The gamma subunit of dissimilatory sulfite reductase from Desulfonema presents a largely helical site where acidic and basic side chains lie among hydrophobic ones. A nanobody binding here has to cover the nonpolar patches while leaving the neighbouring charges with water or a suitable partner.

Target sequence: MAQVDFKGKTFDVDEDGFILDYNQFCDEWIEYVKDQEGIDEMTDEHKLVIKVLQEYYEKNGIAPMVRVLSKLTKFKLKHIYELFPSGPGKGACKMAGLPKPTGCV

Starting nanobody: QVQLVESGGGLVQPGGSLRLSCAASGFNIMLYAVNWYRQVPGQGLEWVTSITIIGDTEYADSVKGRFTVSRDNPKSTVSLQMNSLKPEDTGVYYCMAEERFFSRTEHWGQGTQVTVSS

Residues are numbered sequentially along each chain, without an antibody numbering scheme. All structures and mutation effects here are inferred from computer predictions, and none is measured.

## Variant 1: Ile54→Lys

Computed against the starting design, Ile54→Lys is strongly negative for binding. In CDR2, Ile54 packs against the target's Val52, Glu55 and Leu72, and its backbone hydrogen-bonds to Glu55. The variant has no reliable pose, but a charge probably suits this partly hydrophobic patch poorly, even with a glutamate nearby.

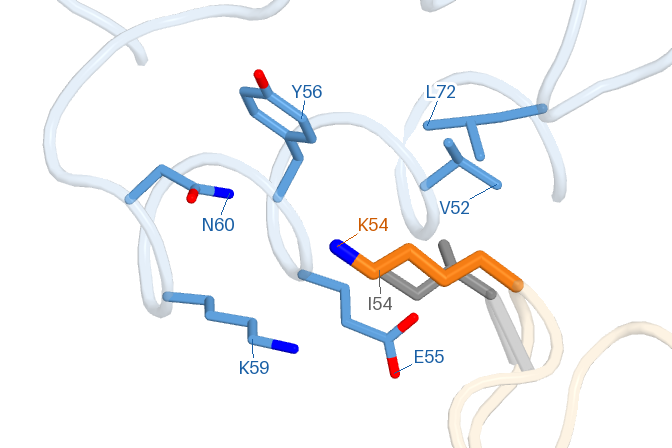
Ile54→Lys near Val52, Glu55 and Leu72, with the old side chain gray, the new one orange and target residues blue. In every panel, a dashed line is a polar contact in that particular model; the text goes by what most predictions agree on, which may be fewer bonds.

## Variant 2: Ile53→Pro and Phe101→Tyr

Together, these mutations are predicted to weaken binding greatly. Ile53 lies against the target's Lys51 and Glu55, with a backbone hydrogen bond to the latter, while Phe101 in CDR3 touches Phe25 and Gln54. Proline removes a backbone NH and tyrosine adds a hydroxyl. Either could be responsible, and the placement is too uncertain to tell.

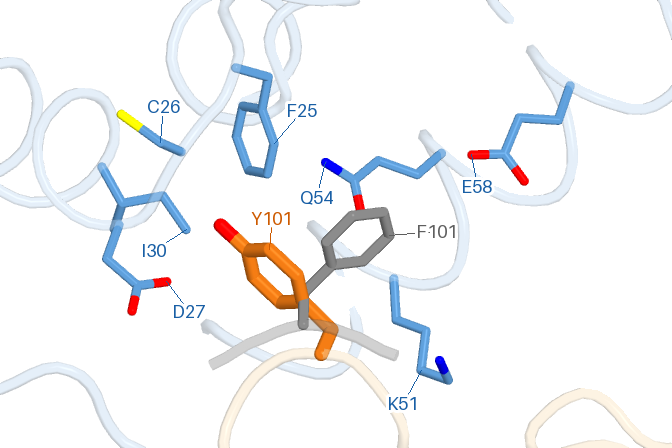
Phe101→Tyr near the target's Phe25, Lys51 and Gln54.

## Variant 3: Ile53→Gln and Phe102→Tyr

The complex bearing this pair is likely far looser than the starting one. The binder's Phe102 sits among the target's Ile30, Met42, Lys47 and Lys51, and its backbone hydrogen-bonds to Asp27. No dependable pose emerges. Both mutations put polar groups where hydrocarbon was packed, which may be costly at either position.

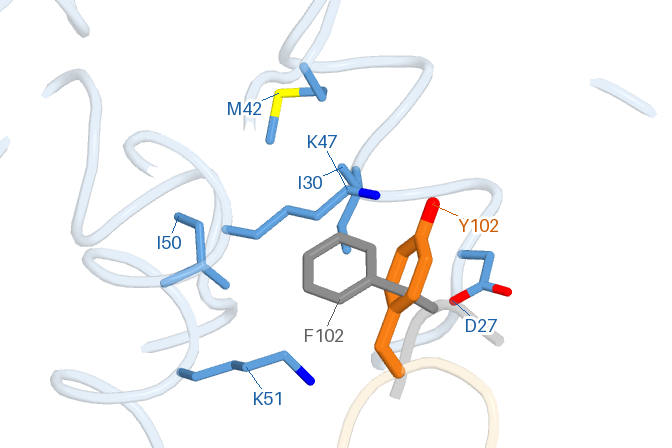
Phe102→Tyr, overlaid on the earlier pose, among the target's Ile30, Met42, Lys47 and Lys51.

## Variant 4: Met30→Arg and Arg100→Gly

Were the binder to take on both mutations, the expected result would be a large loss of binding. Met30 in CDR1 covers the target's Asp44 and Leu48, and Arg100 pairs with its Glu58. The model cannot settle on a pose. A charge beside Leu48, the missing salt bridge or a floppier CDR3 could each contribute.

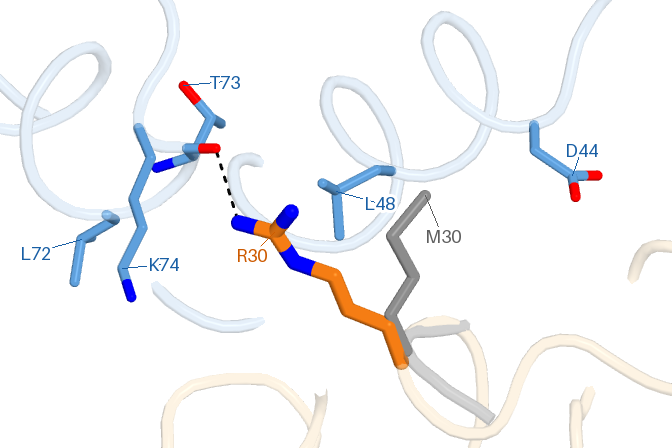
Met30→Arg near the target's Asp44, Leu48 and Lys74.

## Variant 5: Leu31→Asp and Ile53→Tyr

Computed against the starting design, this pair is heavily negative for binding. Leu31 in CDR1 nestles among the target's Asp44, Lys47, Leu48 and Lys51. Aspartate would trade that packing for a charge near Asp44, while tyrosine adds bulk beside Lys51 and Glu55. With no trustworthy pose, both explanations remain open.

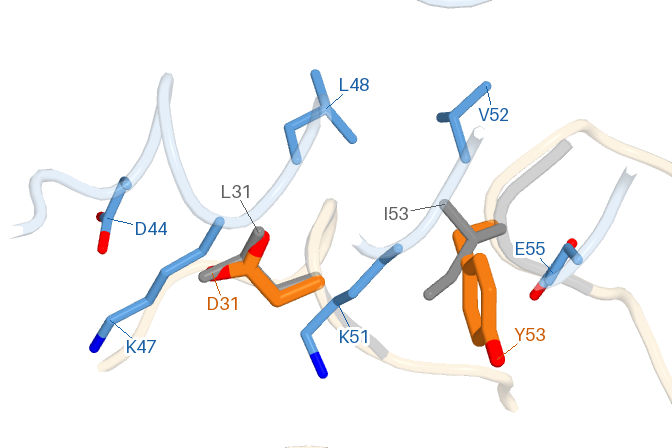
Leu31→Asp and Ile53→Tyr, overlaid on the earlier pose, near the target's Asp44, Leu48, Lys51 and Glu55.

## Variant 6: Thr52→Ala

In the computational screen, Thr52→Ala is predicted to leave binding about unchanged. The binder's threonine hydrogen-bonds to the target's Glu55, which alanine only grazes. Phe102 also loses its backbone bond to Asp27. Neither bond seems essential, and the starting design remains the best design so far.

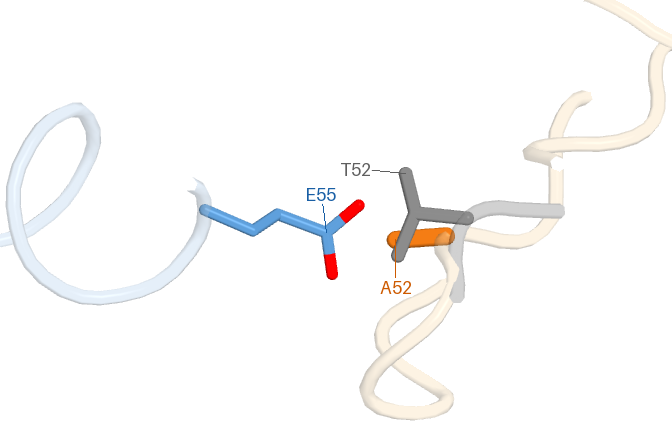
Thr52→Ala beside the target's Glu55.

## Variant 7: Thr52→Asn

The complex bearing Thr52→Asn is likely looser than the starting one. Asparagine keeps a hydrogen bond to the target's Glu55, and Ile53 gains contact with Val52. However, Ile53 and Ile54 lose their backbone bonds to Glu55, and Phe102 loses its bond to Asp27. Since alanine is tolerated, the likely cost is a larger side chain disturbing CDR2's backbone hold on Glu55.

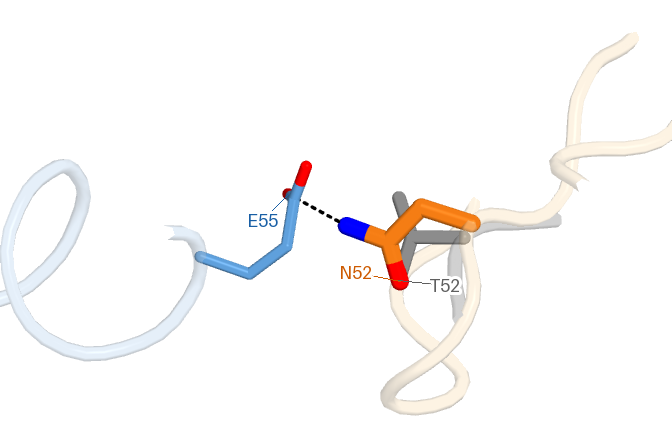
Thr52→Asn beside the target's Glu55.

## Variant 8: Leu31→Tyr and Ile53→Leu

With both mutations, the binder would be expected to lose much of its binding. Tyrosine brings a large ring to the spot by the target's Leu48, and leucine shifts the branch point of the side chain facing Lys51 and Glu55. Crowding is plausible, but the pose is unreliable and the two effects cannot be separated.

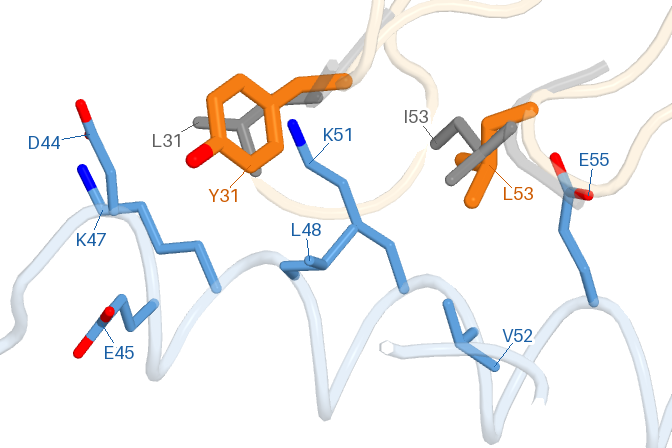
Leu31→Tyr and Ile53→Leu near the target's Asp44, Leu48, Lys51 and Glu55.

## Variant 9: Ile54→Met

Computed against the starting design, Ile54→Met is roughly flat for binding. Methionine keeps the packing on the target's Val52 and Glu55 and the backbone bond, and exchanges Leu72 for Tyr56. Ile53 stops packing against Glu55. Compared with lysine, this suggests that a long side chain is acceptable here if it is nonpolar. The mutation is not carried forward.

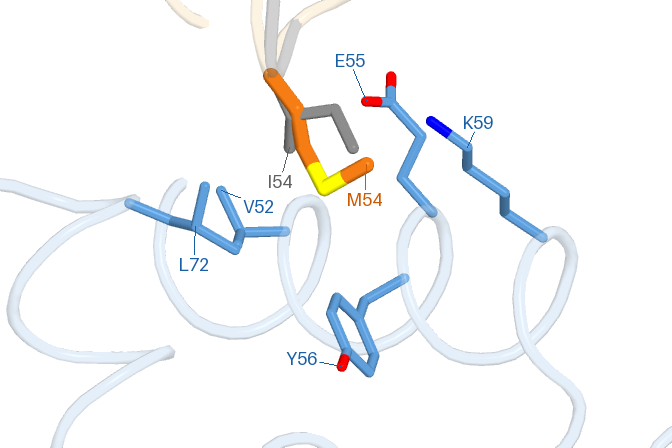
Ile54→Met near the target's Val52, Glu55, Tyr56 and Leu72.

## Variant 10: Leu31→Phe

The screen predicts that Leu31→Phe weakens binding sharply. Leucine's fit among the target's Asp44, Lys47, Leu48 and Lys51 gives way to an uncertain placement. Hydrophobicity alone is apparently insufficient, perhaps because a rigid ring has the wrong shape for this space.

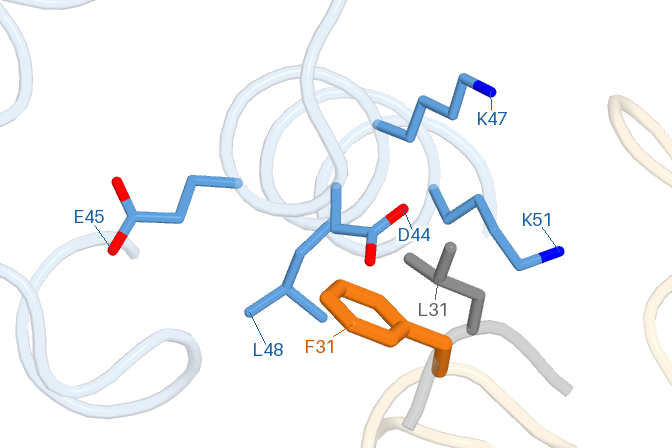
Leu31→Phe among the target's Asp44, Lys47, Leu48 and Lys51.

## Variant 11: Leu31→Val

The complex bearing Leu31→Val is likely much looser than the starting one, and again has no reliable pose. Valine is shorter and branches next to the backbone, so it may not reach the target's Leu48 and the flanking lysines. With both larger and smaller hydrophobes disfavored, this position seems to need leucine's particular shape.

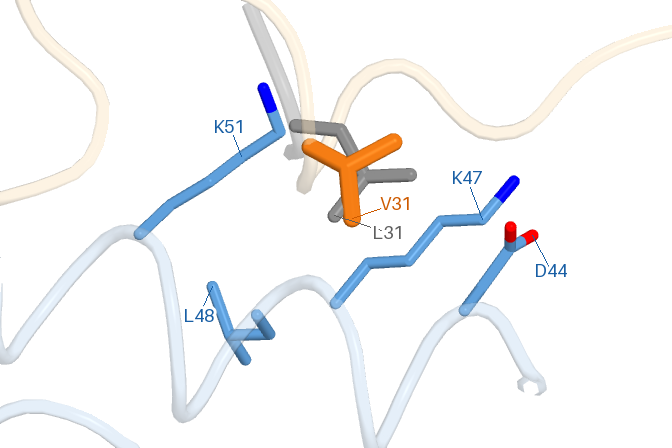
Leu31→Val among the target's Asp44, Lys47, Leu48 and Lys51.

## Variant 12: Asn28→Trp and Ile53→Glu

Were the binder to adopt this pair, the predicted result would be a steep loss of binding. Asn28 in CDR1 touches and hydrogen-bonds to the target's Asp44, a bond that bulky tryptophan may not preserve. Glutamate could pair with Lys51 but would also approach the like-charged Glu55. No credible pose is available to distinguish these effects.

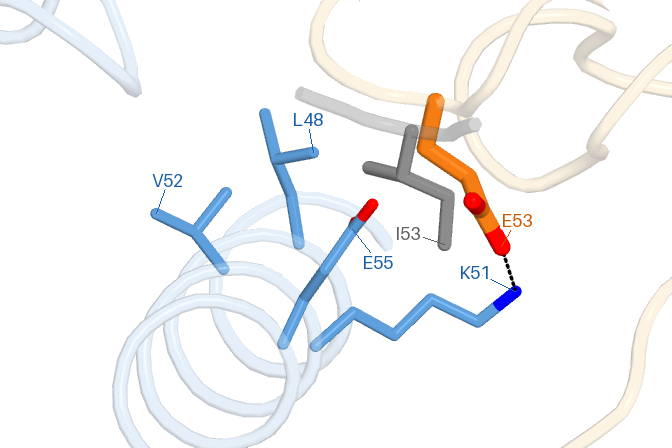
Ile53→Glu near the target's Lys51, Val52 and Glu55.

## Variant 13: Ile29→Leu and Ile53→Val

Computed against the starting design, this pair is positive for binding. The binder's residue 29 makes no stable target contact before or after. Val53 retains isoleucine's packing on Lys51 and Glu55 and its backbone bond. Meanwhile, CDR3 loses the Arg100 salt bridge to Glu58, the Phe101 contact with Gln54 and the Phe102 bond to Asp27.

These contacts do not explain the gain, and neither mutation can be credited alone. Both are carried forward in the new best design so far.

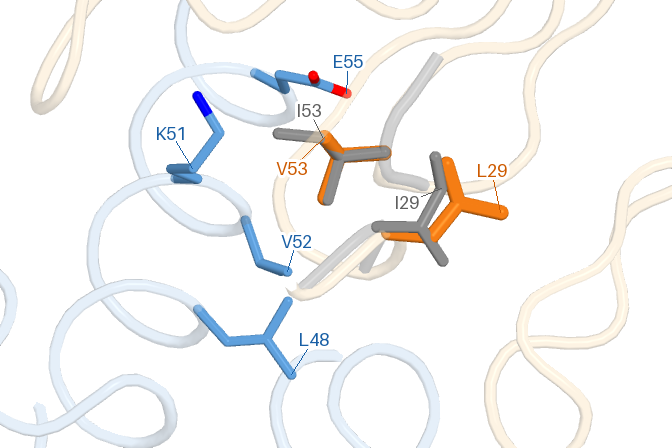
Ile53→Val and Ile29→Leu, shown with the target's Leu48, Lys51, Val52 and Glu55.

## Variant 14: Phe101→Met

Added to the best design so far, Phe101→Met is predicted to strengthen binding. Phenylalanine in that design packs only on the target's Lys51, whereas methionine also reaches Gln54. Phe102 gains contact with Met42, and Thr52 packs against Glu55 as Val53 ceases to. The binder's Asp56 also comes close to Glu55, a potential repulsion.

A flexible, unbranched side chain may follow the helix surface better than a ring and let the neighbouring Phe102 settle in. The mutation is kept.

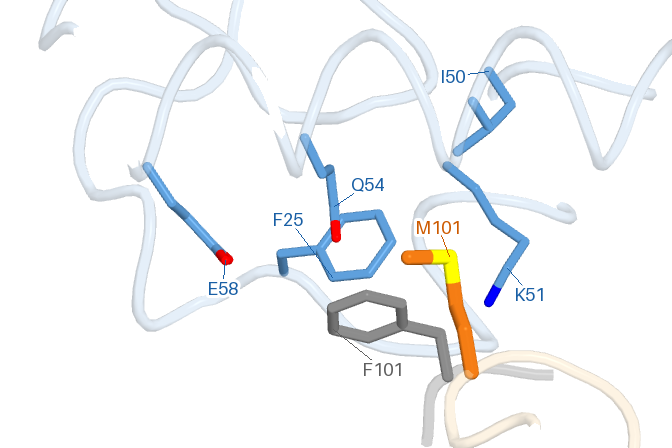
Phe101→Met near the target's Phe25, Lys51 and Gln54.

## Variant 15: Leu31→His and Phe102→Asp

The complex bearing these mutations is likely far looser than with the best design so far. Leu31 rests by the target's Leu48, and Phe102 now contacts Ile30, Met42, Lys47, Ile50 and Lys51. The variant's pose is unresolved. Both nonpolar anchors become polar at once, and nearby lysines probably cannot make up for the lost packing.

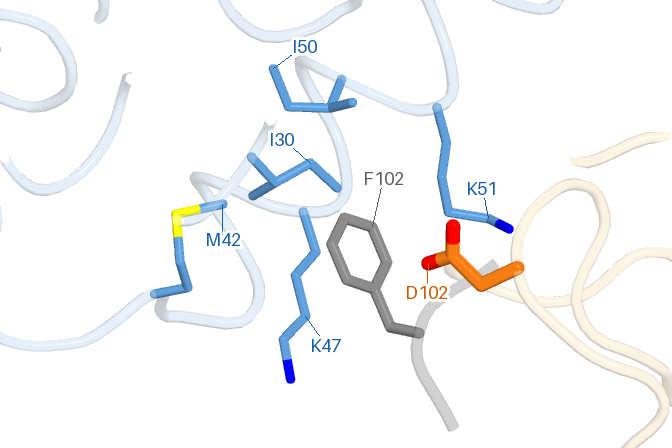
Phe102→Asp, overlaid on the earlier pose, among the target's Ile30, Met42, Lys47, Ile50 and Lys51.

## Variant 16: Asn28→Asp and Phe102→Tyr

Were the best design so far to take on this pair, a large loss of binding would be expected. Asp28 loses asparagine's hydrogen bond and scarcely meets the target's Asp44, consistent with charge repulsion. Tyr102 keeps Lys47 and Lys51 but loses Ile30, Met42 and Ile50, as though its hydroxyl were excluded from the hydrophobic pocket.

Met101 shifts from Lys51 toward Phe25, while Thr52 no longer packs on Glu55 and Asp56 moves away from it. Either mutation could drive the decline.

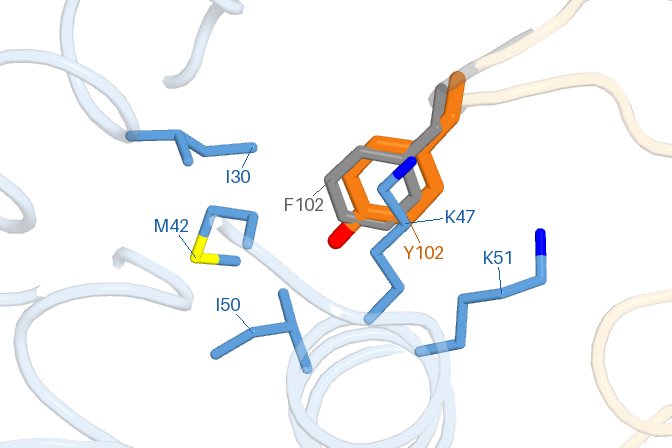
Phe102→Tyr near the target's Ile30, Met42, Lys47, Ile50 and Lys51.

## The final design

The best design overall is variant 14, carrying Ile29→Leu, Ile53→Val and Phe101→Met. It has a confidently modelled interface and is predicted to bind far better than the start.

Final nanobody: QVQLVESGGGLVQPGGSLRLSCAASGFNLMLYAVNWYRQVPGQGLEWVTSITVIGDTEYADSVKGRFTVSRDNPKSTVSLQMNSLKPEDTGVYYCMAEERMFSRTEHWGQGTQVTVSS

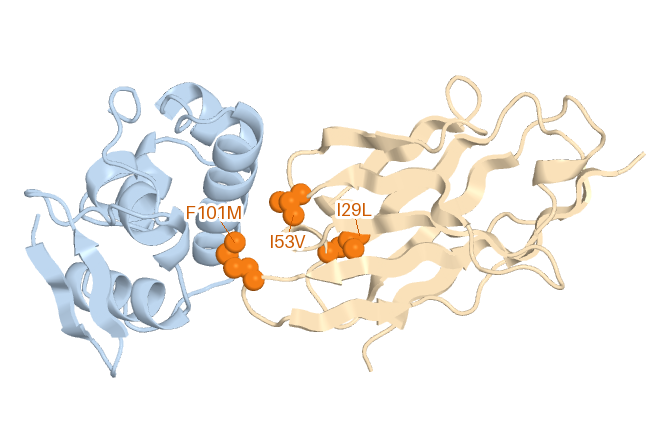
The final complex, with the target pale blue, the binder pale orange and the mutated side chains as orange spheres.

## What this target wants

The predictions favor closely fitted nonpolar side chains. On the binder, these are leucine at 31 against the target's Leu48, isoleucine or methionine at 54 against Val52, and methionine at 101 along Lys51 and Gln54. Phe102 occupies the pocket formed by Ile30, Met42 and Ile50, though it is never mutated alone. Valine at 53 is favored in combination with leucine at 29.

Polar contacts surround this core. A small residue at 52 appears to preserve CDR2's backbone bonding to Glu55, and Asn28 hydrogen-bonds to Asp44. The binder's Asp56, Glu99 and Arg104 form salt bridges with the target's Lys59, Lys51 and Asp27, although their contributions are untested.

The predictions argue against reshaping Leu31, placing lysine at 54 or asparagine at 52. Paired mutations also suggest, less firmly, avoiding polar groups at 102 and an acid at 28.